Side-chain replacements in an antibody Fv against a ParE-like toxin domain

The binder covers a surface of the target, a bacterial ParE-like toxin domain-containing protein, that is made of β-strands and neighbouring helices and mixes basic side chains with hydrophobic ones. The binder is an antibody Fv with a heavy chain (HC) and a light chain (LC). All structures and effects described here are computed from predicted complexes, and none is measured.

Target sequence: MKIARTRSFKKEYEKLEVMMRDAVDKKLILLLKNSRHPSLRFKKVKGHAGIWEISITMHYRLLLLIEDNCYTMLRIGTHDILNKI

Starting Fv: VH: QVQLVQSGAEVKKPGSSVKVSCKASGGKNIVYDIGWVRQAPGQGLEWVGSVDFFDGTPNYARKFQGRVTITADKSSNIAYMELTSLRFEDTAVYYCARDDGVYDYIGGPDDDISYHVWGQGTTVTVSS VL: QSALTQPPSASGSPGQSVTISCTGTYNEGDGYTVGSWYQQHAGKVPKLMIFEVSKRSSGVPDRFSGSKSGNTASLTVSGLQAEDEADYYCSSYSDKLDTDVFGGGTKLTVL

Predicted complex (target, then binder):
């Protein structure tokens, strides 16, 4: 599995504080090592084929697309990002 | 395989508005951008703006900020560009174009916009 | 004016090579970097030729090449053919402004 991202994800990521960026990076490393790790809370987003969610912290979620042996990072933010899609 | 088909030519009076549609077909991906590029008669290409088809987020060239609205309807795969307060210099062919908008996570310093697929163009004429 | 400066015209004879330049003009560090080149024949829609500085789009012959040095990107057309007569546009994305921009275009004439 490899990791890609959108321009929107990059902009959202760059607005995060350093500690949150570090938390995202640690979770993405964990995702690559063990996608079944319980702390990821890895689950499908209802009604959106191919779109998945992982938890970064209690409040922060990361949306990603899984396709062609690639995780594509789509969004990072609070639970409100699920309302926008 | 992806095709972009645009709405037909428009003739408008100064001060009015135009809304051009761009229907995407033939693709399965839900993560892409539709950009809008115009070309006045005898002139070069000018970027107007774009919309992210995943969440509807638009971006606009500064020149058009306040006059343009770009939207996406995911259910129909149609993007729209509406330009208001039309002037004679808005007379142009308006193209939609598709960019996949995906980069390696680490990425180089420069994300690029590359429009691999273009619509046929929509001629908008602003005339009294 | 465009943030990307191209010569308004270029010319060459069949079989020769022609290079078209595109130089980024930064206002207050706007961050434009040239990455793409488009060809447009008269009355036709634009066609992507080069992206990511030097990658050829599908179906583009290898006599079209792209390169970059500093703030200047170059499109080189070698083995010039009559069908290469067209307008050529560079383009760049600004991460700071979250916008795209096209150069003013270069009319390539095949003599």
């Amino acid at each position: 599995m490899k990791i890609a991202r959108t321009r929107s994800f990059k902009k959202e990521y760059e607005k995060l504080e350093v500690m949150m960026r570090d938390a995202v990076d640690k979770k993405l490393i964990l995702l690559l090592k063990n996608s079944r790790h319980p702390s990821l809370r890895f689950k499908k987003v209802k009604g959106h084929a191919g779109i998945w969610e992982i938890s970064i912290t209690m409040h922060y979620r990361l949306l990603l697309l899984i396709e062609d042996n690639c995780y594509t990072m789509l969004r990072i933010g609070t639970h409100d990002i699920l309302n926008k899609i | 395989q992806v095709q972009l088909v645009q709405s037909g030519a428009e003739v408008k009076k100064p001060g009015s508005s135009v809304k051009v549609s761009c229907k995407a077909s033939g693709g399965k991906n839900i993560v892409y951008d539709i950009g809008w590029v115009r070309q006045a008669p005898g002139q070069g290409l000018e970027w107007v703006g774009s919309v992210d088809f995943f969440d509807g987020t638009p971006n606009y060239a500064r020149k058009f900020q306040g006059r343009v609205t770009i939207t996406a309807d995911k259910s129909s795969n149609i993007a729209y560009m509406e330009l208001t307060s039309l002037r004679f210099e808005d007379t142009a062919v308006y193209y939609c174009a598709r960019d996949d908008g995906v980069y390696d996570y680490i990425g180089g310093p420069d994300d690029d916009i590359s429009y691999h697929v273009w619509g046929q163009g929509t001629t908008v004429t602003v005339s009294s | 004016q465009s943030a990307l400066t191209q010569p308004p015209s270029a010319s060459g004879s069949p079989g020769q090579s022609v290079t078209i330049s595109c130089t980024g003009t930064y206002n207050e560090g706007d961050g434009y970097t040239v990455g793409s080149w488009y060809q447009q024949h008269a009355g036709k829609v634009p066609k992507l030729m080069i992206f990511e500085v030097s990658k050829r789009s599908s179906g583009v012959p290898d006599r079209f090449s792209g390169s970059k040095s500093g703030n200047t990107a170059s499109l080189t057309v070698s083995g010039l053919q009559a069908e290469d007569e067209a307008d050529y546009y560079c383009s760049s994305y600004s991460d700071k402004l979250d916008t795209d921009v096209f150069g003013g275009g270069t009319k390539l004439t095949v003599l």

Numbering runs sequentially along each chain rather than by an antibody scheme. Binder residues carry the prefix HC or LC, and residues without a prefix belong to the target. In the starting model, CDR-H3 lies along the target strand from Ile3 to Arg5, CDR-H1 and CDR-H2 cover Ile51 and Leu74, and CDR-L3 faces the helix bearing Arg7, Lys10 and Lys11. Each variant is compared with the template, the best design up to that point.

1. The variant combines HC Asn29Ser, HC Gly101Asn and LC Asp95Glu. In the starting design, HC Asn29 in CDR-H1 grazes Glu67, and HC Gly101 in CDR-H3 makes only slight contact with Arg5, Thr6 and Arg7. LC Asp95 in CDR-L3 forms a salt bridge with Lys10 but lies near the like-charged Glu14. Predicted affinity increases, and the variant becomes the template. HC Asn101 rests against Arg7 and hydrogen bonds to its backbone, while LC Glu95 keeps the salt bridge without the close approach to Glu14. HC Ser29 lightly touches Leu65 and Glu67, and HC Phe54 loses contact with Arg75. The added hydrogen bond and the relief of repulsion are both plausible causes, but their effects cannot be separated.

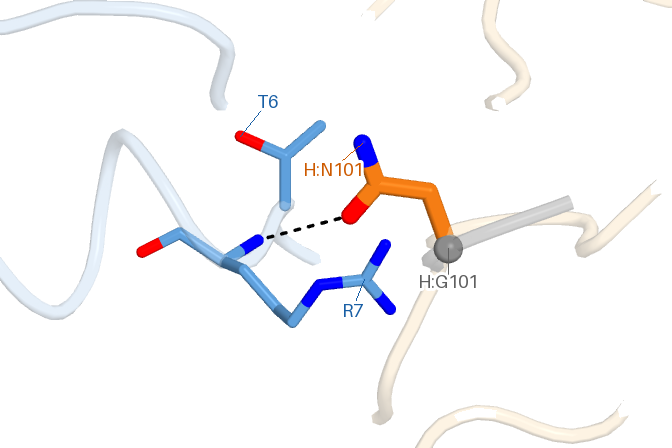
HC Gly101Asn beside target Thr6 and Arg7, with the old residue in gray, the new one in orange and target residues in blue. Dashes in these pictures mark polar contacts in a single prediction; the text goes by what most predictions agree on, which may be fewer bonds.

2. HC Tyr105Phe and HC Pro109Gly both fall in CDR-H3. In the template, HC Tyr105 lies against Ile3 and Leu28 and hydrogen bonds to Tyr13 and Asp25, whereas HC Pro109 only brushes Lys10. The pair is predicted to improve binding and is carried forward. HC Phe105 forms a backbone-to-backbone hydrogen bond with Ile3 and fits among Ile3, Ala4, Arg5, Phe9, Tyr13 and Leu28. HC Gly109 has no persistent target contact. Removing the hydroxyl may let the ring settle into this largely hydrophobic pocket, although a more flexible loop could also contribute.

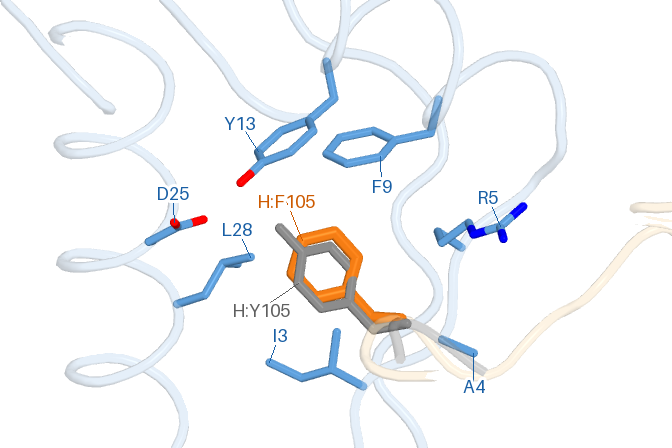
HC Tyr105Phe with target Ile3, Ala4, Arg5, Phe9, Tyr13, Asp25 and Leu28.

3. HC Asn101Gln lengthens by one methylene the side chain that contacts Arg7 and hydrogen bonds to its backbone. Predicted affinity decreases sharply, so the template is kept. HC Gln101 only skims Arg5, Thr6 and Arg7, and the hydrogen bond is gone. Because the amide group is the same, the loss probably reflects geometry, with the longer side chain unable to place it against the target backbone.

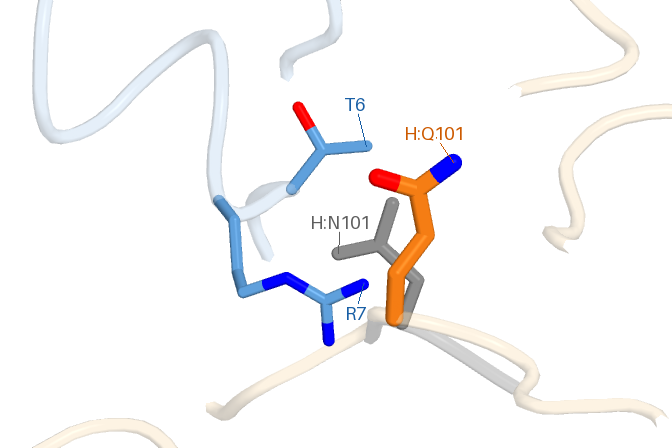
HC Asn101Gln with target Thr6 and Arg7.

4. HC Phe54Val replaces a CDR-H2 ring that covers Ile51, Leu74 and Ile85. Predicted affinity is essentially unchanged, and the template stands. HC Val54 retains only a marginal contact with Leu74, while a salt bridge appears elsewhere between HC Asp104 and Lys2. Either the ring contributes less than its contacts suggest, or the new salt bridge offsets its loss.

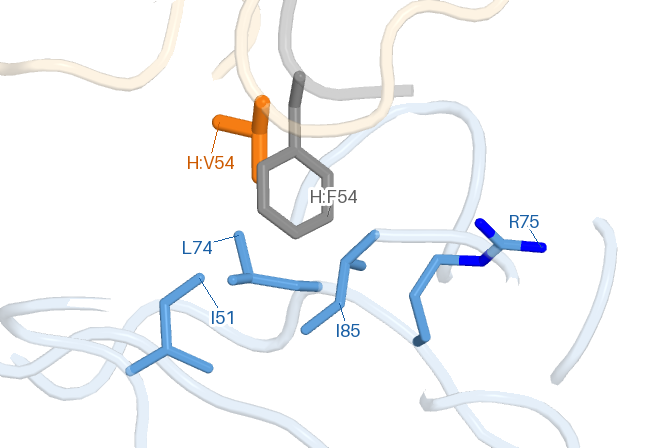
HC Phe54Val with target Ile51, Leu74, Arg75 and Ile85.

5. HC Ile113Val removes a methyl group from a CDR-H3 residue that leans on Arg7. The replacement is predicted to be about neutral for binding and is not adopted. HC Val113 still meets Arg7, although HC Val102 no longer packs against Thr72. Either branched side chain appears large enough to flank the arginine.

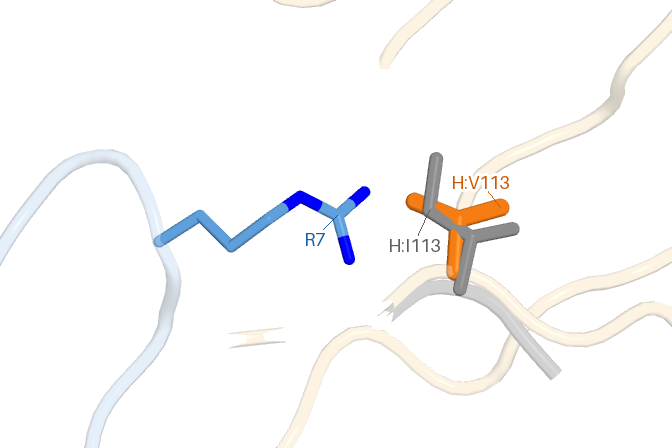
HC Ile113Val with target Arg7.

6. HC Ser29Met alters a CDR-H1 serine that, in the current template, hydrogen bonds to Glu67. This replacement is predicted to impair binding, and the serine stays. HC Met29 finds no stable contact with the target, though HC Phe54 regains its contact with Arg75. The likely cost is the lost hydrogen bond, since methionine has no hydroxyl to offer the carboxylate.

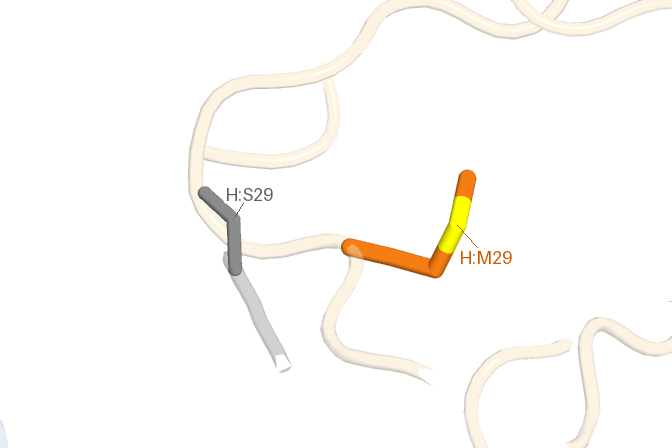
HC Ser29Met, with the old binder laid onto the new pose and no target residue near enough to be drawn.

7. HC Asn101Tyr puts an aromatic ring in place of the small amide that hydrogen bonds to the Arg7 backbone. A large decrease in predicted affinity follows, and the template is retained. HC Tyr101 lies against Thr6 and Arg7 but makes no such bond. Taken with the glutamine variant, this suggests that the site favors a short polar group and that packing by a larger side chain does not substitute for it.

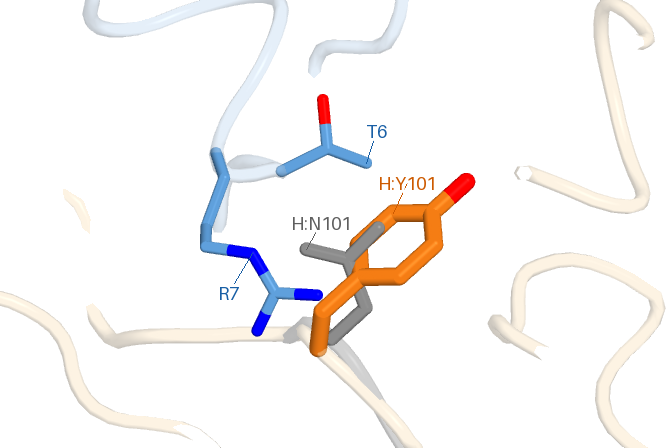
HC Asn101Tyr with target Thr6 and Arg7.

8. HC Ile106Trp enlarges a CDR-H3 residue that has no lasting contact with the target. Predicted affinity increases, and this variant becomes the template. HC Trp106 makes only glancing contact with Ile3 and Asp25, too little to explain the gain. The indole may shield the edge of the pocket holding HC Phe105 or steady the loop, but both ideas are conjecture.

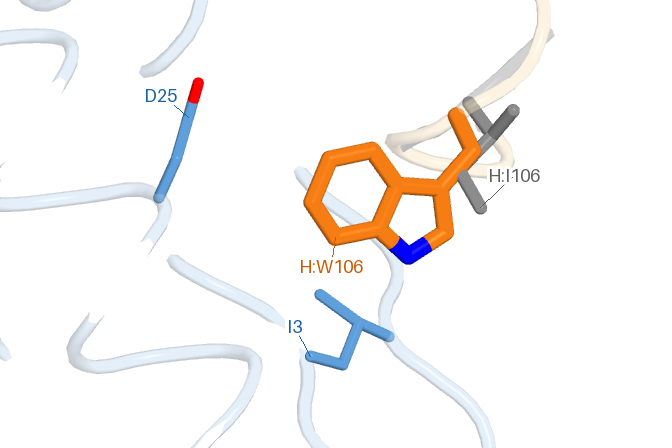
HC Ile106Trp with target Ile3 and Asp25.

9. HC Asn101Asp, HC Tyr103Gly and HC Asp104Lys change the middle of CDR-H3 together. HC Asn101 contacts Thr6 and Arg7 and bonds to the Arg7 backbone. HC Tyr103 pairs its backbone with that of Arg5, lies against Arg5 and Arg7, and hydrogen bonds to Arg7. HC Asp104 only grazes Ile3, Ala4 and Arg5. The combination is predicted to impair binding severely and is discarded. HC Asp101 keeps the asparagine's contacts and adds a salt bridge to Arg7, HC Lys104 makes a backbone hydrogen bond to Arg5, and HC Trp106 now packs against Ile3, Leu28 and Ile29. However, HC Gly103 preserves only the backbone pairing, and HC Ile113 loses Arg7. Removal of the tyrosine ring is a likely cause, and a lysine near this basic surface may add to the cost, but neither is isolated.

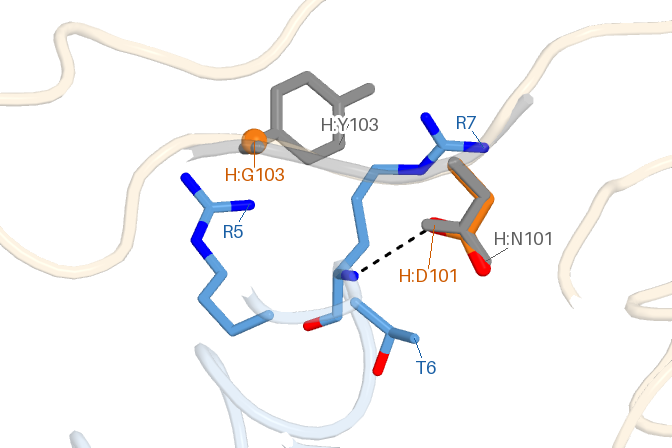
HC Asn101Asp and HC Tyr103Gly with target Arg5, Thr6 and Arg7.

10. LC Asp98Trp replaces a CDR-L3 carboxylate that forms a salt bridge with Lys11. There is no appreciable change in predicted affinity, and the aspartate is kept. LC Trp98 lies against the same lysine. Packing along the lysine side chain apparently serves about as well as pairing with its charge.

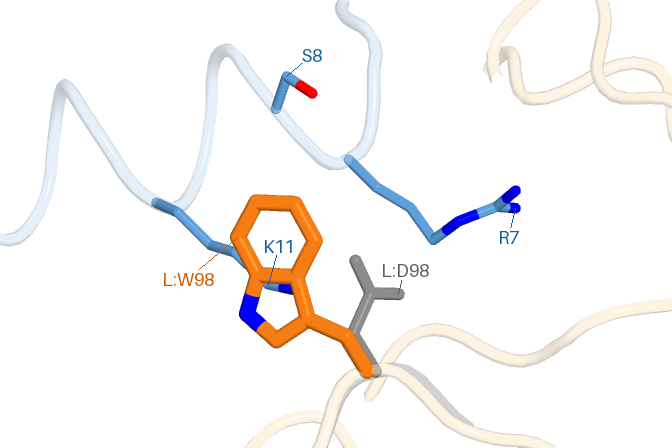
LC Asp98Trp with target Arg7, Ser8 and Lys11.

11. The variant carries HC Asp33Gln, HC Asn101Asp and HC Phe105Val. In the template, HC Asp33 of CDR-H1 forms a salt bridge with Arg7, HC Asn101 bonds to the Arg7 backbone, and HC Phe105 fills the pocket lined by Ile3, Phe9, Tyr13 and Leu28. Predicted affinity decreases greatly, leaving the template in place. HC Gln33 makes a hydrogen bond to Arg7 instead of a salt bridge, while HC Asp101 again adds a salt bridge of its own. HC Val105 keeps the backbone bond to Ile3 and touches Ile3, Arg5 and Met73, but does not reach Phe9, Tyr13 or Leu28. At Lys10, LC Glu95 gains packing and HC Asp111 loses a salt bridge. An underfilled pocket and the altered charges around Arg7 may both matter. HC Asp101 appears only alongside other replacements, so its own effect is unresolved.

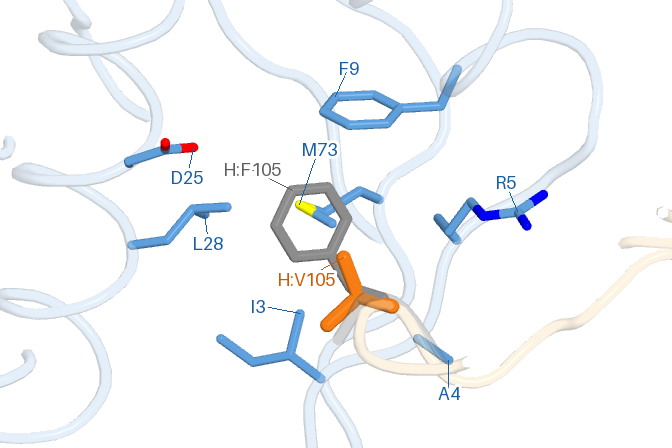
HC Phe105Val with target Ile3, Ala4, Arg5, Phe9, Asp25, Leu28 and Met73.

12. HC Val31Met changes a CDR-H1 residue resting on Leu74, and HC Phe105Ile changes the ring that spans the pocket from Ile3 to Tyr13 and Leu28. Together they are predicted to impair binding, and neither is kept. HC Met31 still contacts Leu74. HC Ile105 retains the backbone bond and contacts with Ile3, Arg5 and Phe9, but loses Ala4, Tyr13 and Leu28. The pattern is consistent with a branched aliphatic side chain being too short for the pocket, although the methionine may share responsibility.

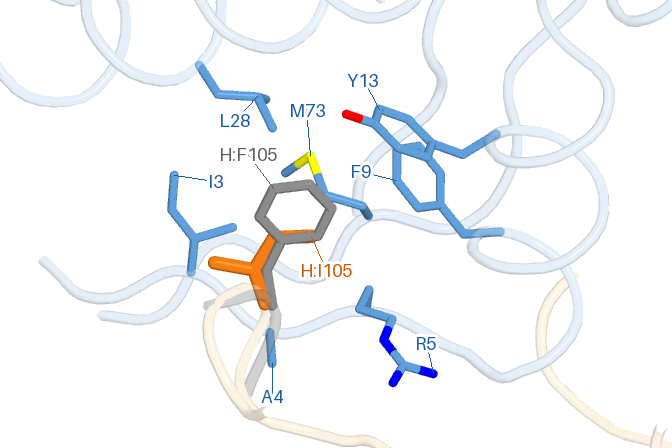
HC Phe105Ile with target Ile3, Ala4, Arg5, Phe9, Tyr13, Leu28 and Met73.

13. HC Asp104Ser, HC Trp106Asp and HC Gly109Leu replace CDR-H3 residues that touch the target only lightly. HC Asp104 is near Ile3, Ala4 and Arg5, HC Trp106 is near Ile3 and Asp25, and HC Gly109 is near Lys10. The result is a steep decrease in predicted affinity, and the template is unchanged. HC Ser104 keeps the same faint contacts, while HC Asp106 and HC Leu109 have no steady ones. These small differences do not account for so large a loss. Possible causes include removal of the previously favorable tryptophan, a new negative charge near Asp25, and a loop conformation that needs glycine.

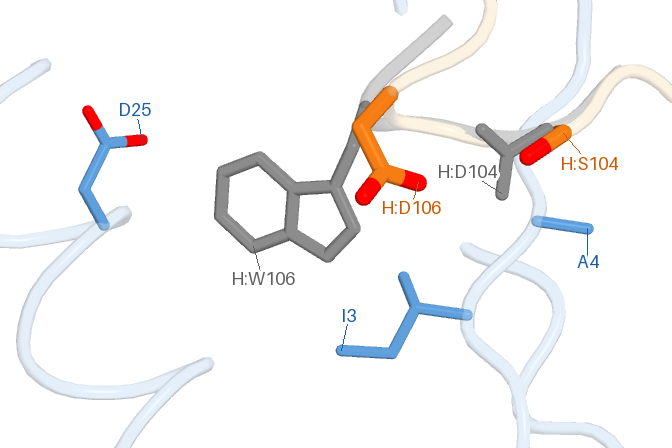
HC Asp104Ser and HC Trp106Asp with target Ile3, Ala4 and Asp25.

14. HC Val31Met is paired with HC Tyr103Thr. The valine contacts Leu74, and the tyrosine lies against Arg5 and Arg7, hydrogen bonding to both. The variant is predicted to impair binding markedly and is set aside. HC Thr103 keeps the backbone bond and packing with Arg5 but loses Arg7, and HC Met31 reaches Leu65 as well as Leu74. The surrounding contacts also shift. HC Lys28 gains Leu65, HC Ile30 gains Leu74 and HC Asp52 bonds to Ser8, whereas HC Phe54 loses Ile51 and Leu74 and HC Asn101 loses Thr6. Threonine is probably too short to reach both arginines, but an effect of the methionine cannot be excluded.

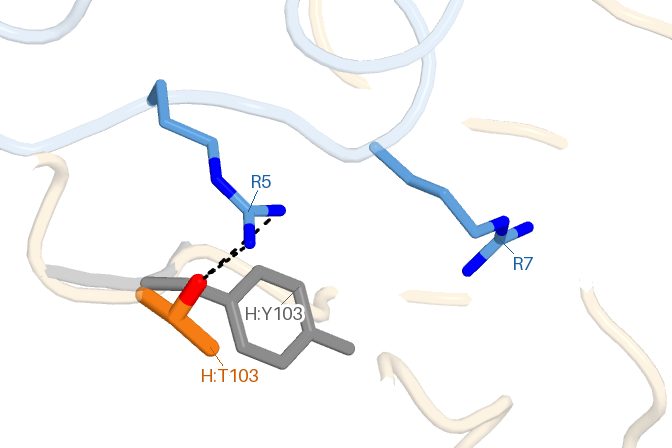
HC Tyr103Thr with target Arg5 and Arg7.

15. HC Asn101Ser, HC Tyr103Gln and HC Gly109Gln are introduced together in CDR-H3. The asparagine and tyrosine each pack against Arg7 and hydrogen bond to it, and the glycine brushes Lys10. Predicted affinity decreases, and the template is retained. HC Ser101 makes only slight contact with Arg7, and HC Gln103 holds Arg5 alone. HC Gln109 adds a backbone hydrogen bond to Arg5, HC Val102 gains Ala4 and Arg5, and HC Asp52 bonds to Ser8. These additions may partly offset the lost contacts with Arg7, which could explain why the decrease is smaller than in the other variants at HC positions 101 and 103.

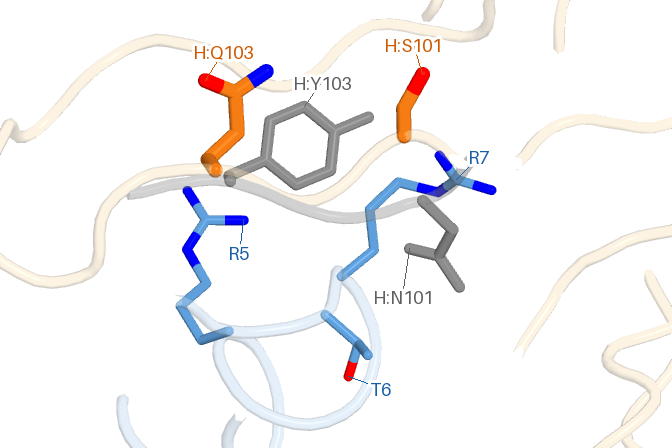
HC Tyr103Gln and HC Asn101Ser with target Arg5, Thr6 and Arg7.

The best design overall is variant 8, which carries HC Asn29Ser, HC Gly101Asn, HC Tyr105Phe, HC Ile106Trp, HC Pro109Gly and LC Asp95Glu. Its predicted affinity is far higher than that of the starting Fv, and its interface is modelled with confidence.

Final Fv: VH: QVQLVQSGAEVKKPGSSVKVSCKASGGKSIVYDIGWVRQAPGQGLEWVGSVDFFDGTPNYARKFQGRVTITADKSSNIAYMELTSLRFEDTAVYYCARDDNVYDFWGGGDDDISYHVWGQGTTVTVSS VL: QSALTQPPSASGSPGQSVTISCTGTYNEGDGYTVGSWYQQHAGKVPKLMIFEVSKRSSGVPDRFSGSKSGNTASLTVSGLQAEDEADYYCSSYSEKLDTDVFGGGTKLTVL

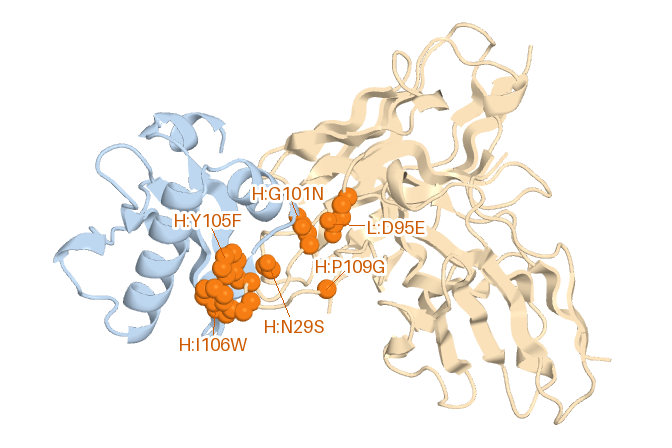
The whole final complex, with the target in pale blue, the binder in pale orange and side chains that differ from the start as orange spheres.

The predictions favor a binder whose CDR-H3 pairs with the target backbone at Ile3 and Arg5 and helps enclose Arg7. Around that arginine, the favored arrangement has asparagine at HC position 101 to reach the backbone, tyrosine at HC 103 to span Arg5 and Arg7, and carboxylates at HC 33 and HC 99. The pocket lined by Ile3, Phe9, Tyr13 and Leu28 appears best filled by phenylalanine at HC 105, with tryptophan beside it at HC 106. A small hydrogen-bonding residue at HC 29 suits Glu67, and acidic residues at HC 55, HC 111 and LC 95 complement Arg75, Arg5 and Lys10. The support for asparagine at HC 101, tryptophan at HC 106 and serine at HC 29 includes single replacements, whereas that for HC 103 and HC 105 comes only from combinations.

HC 54, HC 113 and LC 98 each tolerate the one replacement tested. The predictions argue against larger side chains at HC 101 and methionine at HC 29 and, less directly, against giving up the aromatic rings at HC 103, HC 105 and HC 106.